The target was a DUF3168 domain-containing protein from Enterobacteriaceae.

Target sequence: MHADFYSLITSLIDIPLYPDFVPESATLPAASYLLVSAPEERTLDDNADLQTEGWQIRISGTTRAEANTLADQLRTGLRGAKSAVYQRIVIDSRTDESRTPGLNVAAVRIDITATLRTVS

Starting antibody Fv, numbered sequentially along each chain: VH: EVQLVESGGGLVQPGGSLRLSCEASEINVGDYTMNWVRQAPGKGLEWVSIIFGDGDINYADSVKGRFTISRDNSKNTMYLQMNSLRAEDTAVYYCARQGRYYSLNFWGQGTLVTVSS VL: QSVLTQPPSVSAAPGQKVTISCSGSSSLMEYNSVSWYQQLPGTAPKLLIYDDDKRASGIPDRFSGSKSGTSATLGITGLQTGDEADYYCGTFDELLFRSVFGGGTKLTVL

In silico complex, binder last:
Amino acid sequence: MHADFYSLITSLIDIPLYPDFVPESATLPAASYLLVSAPEERTLDDNADLQTEGWQIRISGTTRAEANTLADQLRTGLRGAKSAVYQRIVIDSRTDESRTPGLNVAAVRIDITATLRTVS
Amino acid sequence: EVQLVESGGGLVQPGGSLRLSCEASEINVGDYTMNWVRQAPGKGLEWVSIIFGDGDINYADSVKGRFTISRDNSKNTMYLQMNSLRAEDTAVYYCARQGRYYSLNFWGQGTLVTVSS
Amino acid sequence: QSVLTQPPSVSAAPGQKVTISCSGSSSLMEYNSVSWYQQLPGTAPKLLIYDDDKRASGIPDRFSGSKSGTSATLGITGLQTGDEADYYCGTFDELLFRSVFGGGTKLTVL
């Protein structure tokens, strides 16, 4: 599951991708990814080989323009993606995050819902 | 500019072992998905192995169980440990970095491995 | 018996146009991006085209790519003697997490 999502995101934005958060020591630009929801139980009893996952991706740049360009690349790639694994990807929201006091970092958070077919 | 430099190729007998190295510059090898691709003399490109930035690994069926991909981030180097070498493993071995849309956007110059009795 | 099929060779005169085809199964071609690589004699491969039709940085616009159904095409216009090389298509199989290359096409400029 994480390997599939990691592979997809790094195929769309060519920057380092870290679990959970971008480390303070990381060279920018960089991004992080976080699974924020995954159902423990299926909502459909029959024929449901599909899982729905909620992800947050946070893109950190040295400038707002850099962060925005990368977020646009990701959004465009996600909308155009055809994948044997991911049946549907919906961008739920995009949030420009405020600069962190004392750090020169501009960030964009992208919240997505990904539907994938569970295969063996 | 990003540069990848392979080393460790050479002449080895069947059943022998070699370890190839791919040293990166301008990038941290552990931050990117990296590949080994080989090319037998006069033949086409054959994918060998991949290590994703998150550490997941895969191999071509022809090398599975004999080859091991790894990396040492402190040396900024990816490795390919090749055991139980066969004549059909004779090739130039390239390391390559994955870019957008799974393309291989940076390649090293290659290192020749010759397996011959 | 390459999973991706390319003609073994093509040729054309300087200044002409040539196309190189790459075909495979629907599961590979319809669900995965196609890339194209140039390998000049004695050198490593170089990325030309990614995501079916996008040129890599520094690649002149006389190189183009397209994909329709199970077939991808590399086009080269204004052919130069320096274009004489081997050309490979490639995809990444997302189900099996492996890259796949075509058998290669030798371009001769006559």

All structures and effects on binding described here came from computation, not experiment.

## Mutant 1: three loops

Heavy T33I + heavy G53L + light E94Q was predicted to bind far more weakly than the starting design. Heavy Thr33 (CDR-H1) and Gly53 (CDR-H2) had both grazed target Tyr6, while light Glu94 (CDR-L3) had hydrogen-bonded to target Ser83. The mutant could not be placed reliably on the target. Larger side chains may have crowded the helix bearing Tyr6, but no single change could be blamed. The starting design remained the running best.

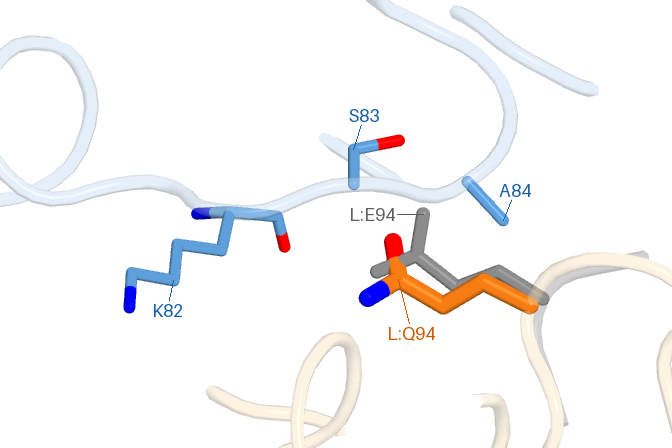
Light E94Q, overlaid on the earlier pose near target Lys82, Ser83 and Ala84, with the old side chain gray, the new one orange and target residues blue. Dashes in these pictures mark polar contacts in a single prediction; the text follows the consensus of the predictions, so the two can differ.

## Mutant 2: light position 97

With light F97H, predicted affinity increased. In CDR-L3, Phe97 had rested against target Asp4, offering its carboxylate only a nonpolar ring. Histidine kept a flat ring there and added a hydrogen bond, probably a better match for an acidic neighbor. Light Glu94 also gained a hydrogen bond to the backbone of target Ala84, although heavy Tyr102 lost one to target Ser7. This mutant became the running best.

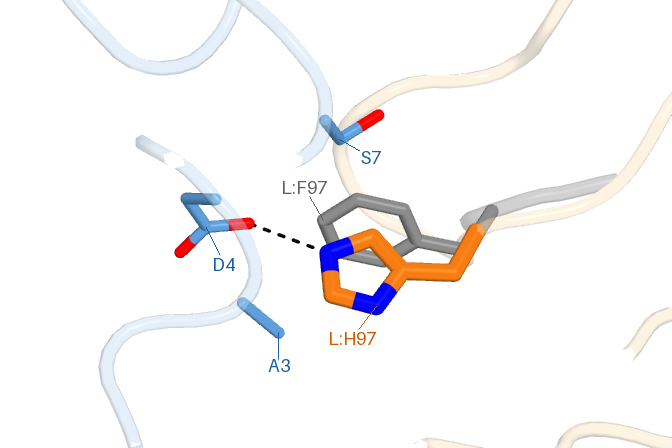
Light F97H beside target Ala3, Asp4 and Ser7.

## Mutant 3: the heavy-chain loops

Predicted affinity was much lower for heavy Y32D + D54N + R100Q. Heavy Tyr32 had packed against target Pro16, whereas aspartate only brushed target Tyr6. Heavy Asn54 lay against Tyr6 just as Asp54 had. In CDR-H3, Arg100 had hydrogen-bonded to the backbone of target Leu12 and leaned on target Gln73; the shorter glutamine did neither, touching target Asp14 instead. Losing the aromatic ring, the arginine or both could explain the result, and the changes were discarded.

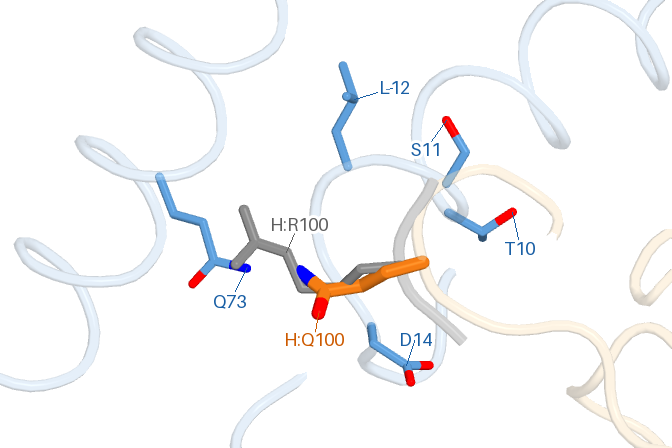
Heavy R100Q among target Ser11, Leu12, Asp14 and Gln73.

## Mutant 4: heavy positions 33 and 52

Heavy T33L + F52W was expected to reduce affinity sharply. Heavy Phe52, in CDR-H2, had covered target Tyr6 and Ser7, with heavy Thr33 at the edge of Tyr6. No dependable binding arrangement emerged once both were enlarged. As in mutant 1, the space beside this helix may have been too tight for extra bulk. Neither change was kept.

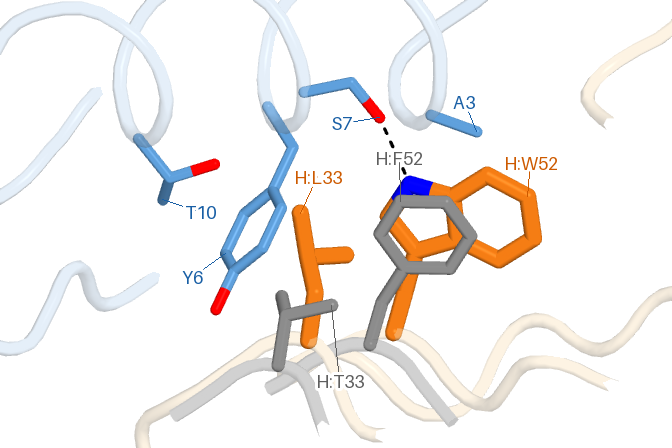
Heavy F52W + T33L near target Ala3, Tyr6, Ser7 and Thr10.

## Mutant 5: light position 94

Light E94Q alone left predicted affinity essentially unchanged. Glutamate had hydrogen-bonded to target Ser83 and the backbone of target Ala84; glutamine bonded to the backbone of target Lys82 instead. This target loop apparently accepted a neutral amide as readily as a carboxylate, which made the heavy-chain changes the likelier culprits in mutant 1. The running best stayed the same.

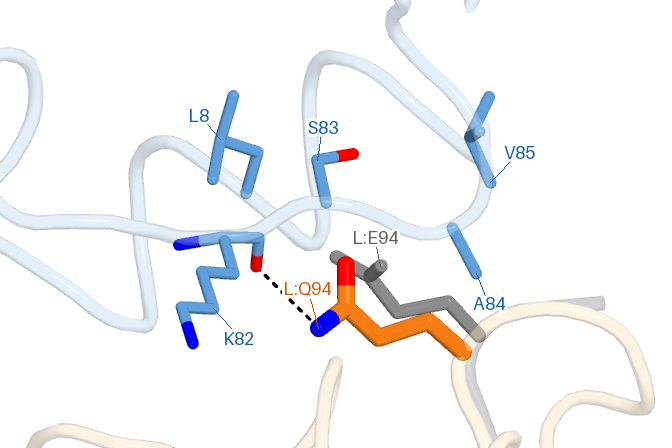
Light E94Q at the target loop spanning Lys82 to Val85.

## Mutant 6: heavy positions 32 and 53

Heavy Y32F + G53R was predicted to bind much more weakly, and was dropped. Its position on the target was too uncertain to assign contacts. Phenylalanine retained the ring that heavy Tyr32 had laid against target Pro16, while arginine introduced a long, charged side chain where heavy Gly53 had skimmed target Tyr6. The arginine was the more drastic change and the stronger suspect, though it was not tested alone.

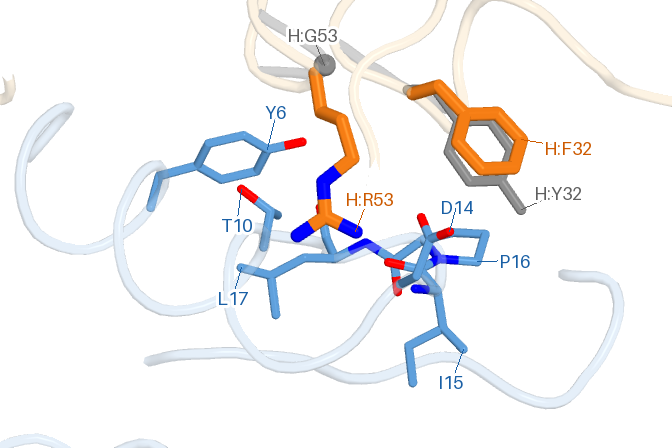
Heavy Y32F + G53R, overlaid on the earlier pose near target Tyr6, Asp14, Ile15 and Pro16.

## Mutant 7: heavy positions 32 and 52

Predicted affinity was higher with heavy Y32W + F52M. Where heavy Tyr32 had packed only on target Pro16, the broader tryptophan ring extended across Asp14, Ile15 and Pro16. Heavy Met52 preserved phenylalanine's contacts with target Tyr6 and Ser7 using a slimmer, flexible side chain, and light His97 now also touched target Ala3. Wider coverage of the loop was a plausible cause, but the two contributions could not be separated. Both changes entered the running best.

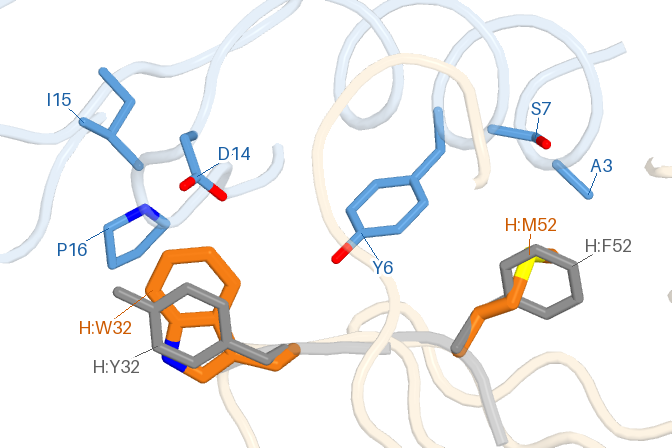
Heavy Y32W + F52M with target Tyr6, Ser7, Asp14, Ile15 and Pro16.

## Mutant 8: heavy positions 31, 53 and 101

For heavy D31E + G53Y + Y101F, predicted affinity decreased steeply. All three original residues had made hydrogen bonds: Asp31 to target Tyr18, Gly53 through its backbone to target Tyr6, and Tyr101 backbone to backbone with target Ser11. The mutant had no reliable bound structure and was set aside. It was the third such result involving a replacement of Gly53, suggesting that this close approach left little room for a side chain, although other changes were always present.

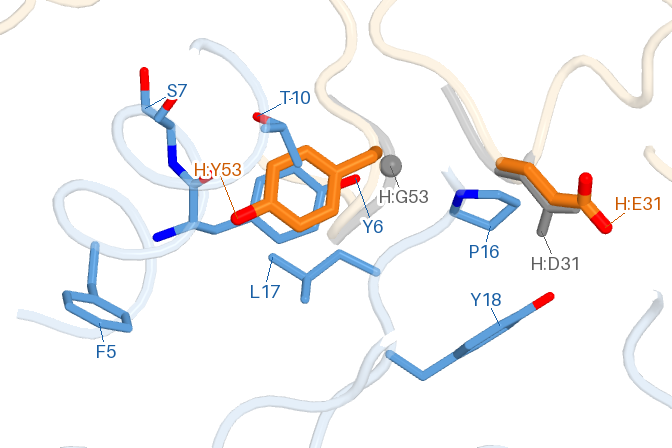
Heavy D31E + G53Y, overlaid on the earlier pose near target Tyr6, Pro16 and Tyr18.

## Mutant 9: CDR-H1 and CDR-L3

Heavy D31N + light F92Y + light E94R was predicted to bind more weakly. Heavy Asn31 kept the hydrogen bond to target Tyr18 and added a backbone one to target Leu17. Light Tyr92, like phenylalanine, only grazed target Ser7. Light Arg94 formed a salt bridge with target Asp4, while light His97 lost its hydrogen bond to that residue, perhaps through competition. Heavy Arg100 also left target Gln73. Since several new hydrogen bonds appeared elsewhere, the contacts did not readily explain the outcome. The mutant was not retained.

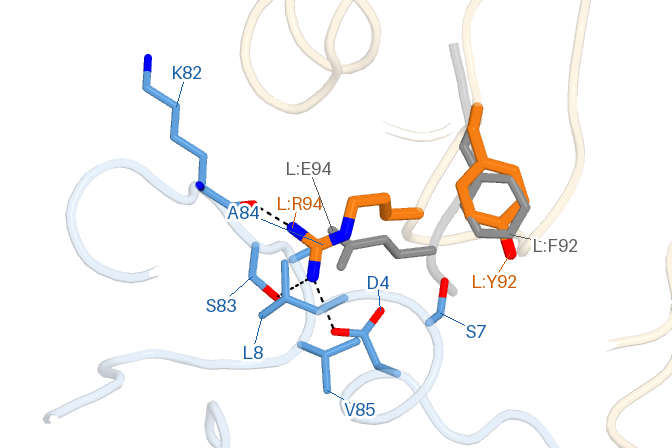
Light E94R + F92Y near target Asp4, Ser7, Lys82 and Ser83.

## Mutant 10: heavy positions 33 and 99

A large decrease in predicted affinity followed heavy T33E + G99N, so neither change was adopted. Heavy Gly99, in CDR-H3, had sat just within reach of target Thr10, Ser11 and Asp14, and heavy Thr33 beside target Tyr6. The mutant yielded no trustworthy complex. Isoleucine, leucine and now glutamate at position 33 had all accompanied this result, hinting at a limit on size, though filling the space at Gly99 may have mattered as much.

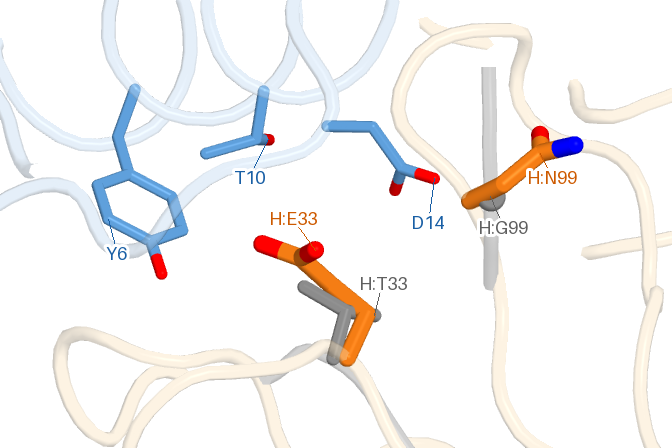
Heavy G99N + T33E, overlaid on the earlier pose near target Tyr6, Thr10 and Asp14.

## Mutant 11: the third loop of each chain

Heavy Y101T + light E94Q was expected to reduce affinity greatly, and no convincing bound arrangement was found. Because E94Q had been neutral in mutant 5, suspicion fell on Y101T. Heavy Tyr101 had packed against target Leu12 while its backbone bonded to target Ser11. A short, branched threonine would probably cover less of the leucine and might distort that backbone pairing. The running best was unaltered.

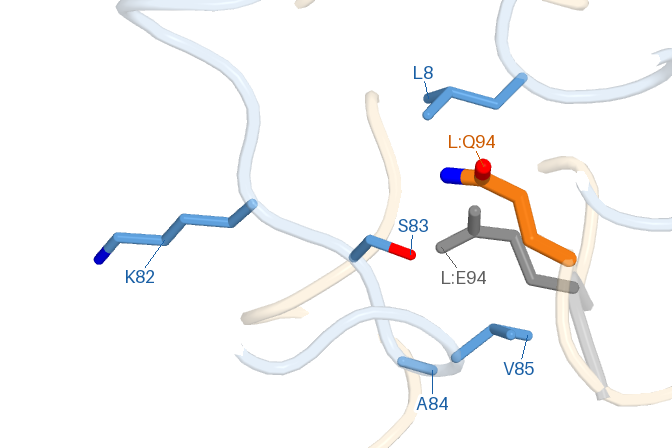
Light E94Q, overlaid on the earlier pose beside target Lys82, Ser83 and Ala84.

## Mutant 12: light position 94 again

Light E94Q, now alongside heavy Trp32 and Met52, made no appreciable difference to predicted affinity and was not kept. Glutamine gave up the hydrogen bond to target Ser83 but bonded to the backbones of target Lys82 and Ala84, apparently an even exchange. This further implicated Y101T in mutant 11.

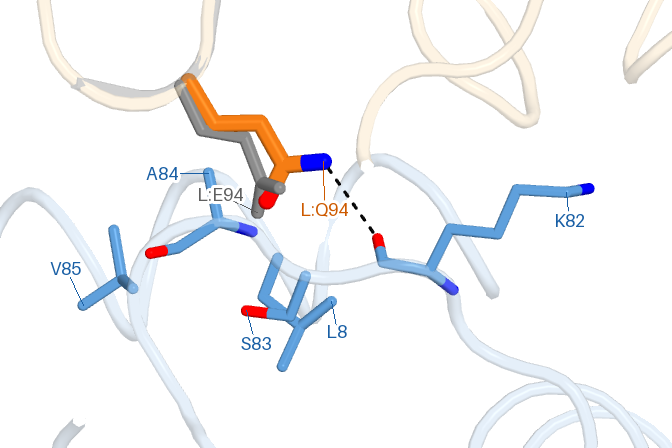
Light E94Q next to target Lys82, Ser83, Ala84 and Val85.

## Mutant 13: heavy position 105 and CDR-L3

Heavy N105K + light F92Y + light E94Q was predicted to bind more tightly. Heavy Asn105, in CDR-H3, had scarcely reached target Asp14; the longer, positively charged lysine formed a salt bridge with it. Light Tyr92 remained marginal to target Ser7, and light Gln94 hydrogen-bonded to target Ser83 and the Lys82 backbone. Given the neutrality of E94Q alone, the salt bridge was the most plausible explanation, though N105K was never isolated. All three changes joined the running best.

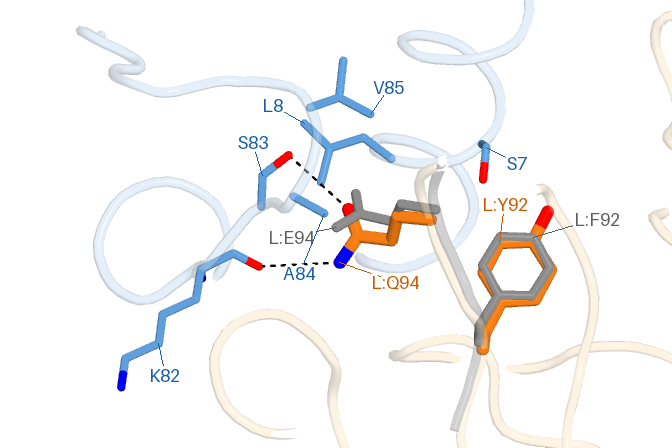
Light E94Q + F92Y near target Ser7, Lys82, Ser83 and Ala84.

## Mutant 14: light position 98

Predicted affinity was about the same after light R98Q. Although this position lay in CDR-L3, neither arginine nor glutamine made a lasting contact with the target, so the charge probably mattered little. Arginine was retained.

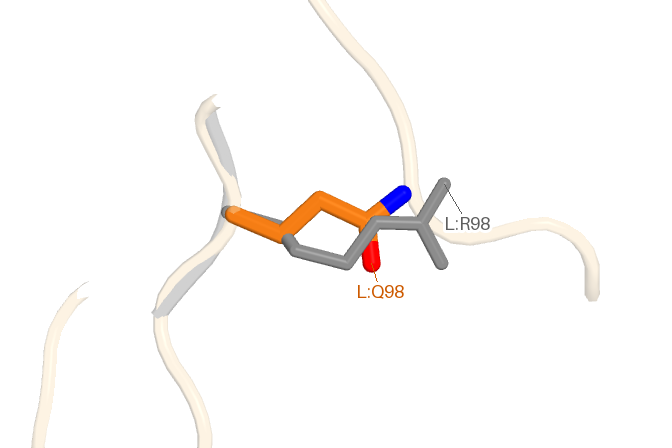
Light R98Q, with no target residue close enough to be drawn.

## The final design

Mutant 13 was the best overall, with a confidently modelled interface and far higher predicted affinity than the starting design. It carried heavy Y32W + F52M + N105K and light F92Y + E94Q + F97H.

Final sequence: VH: EVQLVESGGGLVQPGGSLRLSCEASEINVGDWTMNWVRQAPGKGLEWVSIIMGDGDINYADSVKGRFTISRDNSKNTMYLQMNSLRAEDTAVYYCARQGRYYSLKFWGQGTLVTVSS VL: QSVLTQPPSVSAAPGQKVTISCSGSSSLMEYNSVSWYQQLPGTAPKLLIYDDDKRASGIPDRFSGSKSGTSATLGITGLQTGDEADYYCGTYDQLLHRSVFGGGTKLTVL

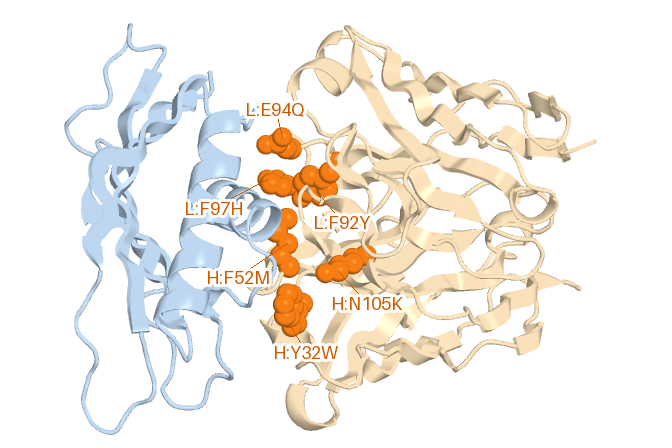
The final complex, with the target pale blue, the binder pale orange and side chains that differ from the start as orange spheres.

At the target's Asp14–Pro16 loop, the predictions favored a broad aromatic ring at heavy position 32 and positive charges, heavy Arg97 and Lys105, paired with Asp14. Along the neighboring helix, they favored light His97 as a hydrogen-bonding partner for target Asp4 and a hydrophobic side chain such as heavy Met52 over target Tyr6 and Ser7. They also supported keeping heavy Tyr101 and Arg100 at target Ser11 and Leu12. At the target's Lys82–Val85 loop, either glutamate or glutamine served at light position 94.

The changes to avoid, judging from predictions for combined mutants, were larger residues at heavy Thr33, Gly53 and Gly99, replacement of heavy Tyr101, and possibly an arginine at light position 94 competing for target Asp4.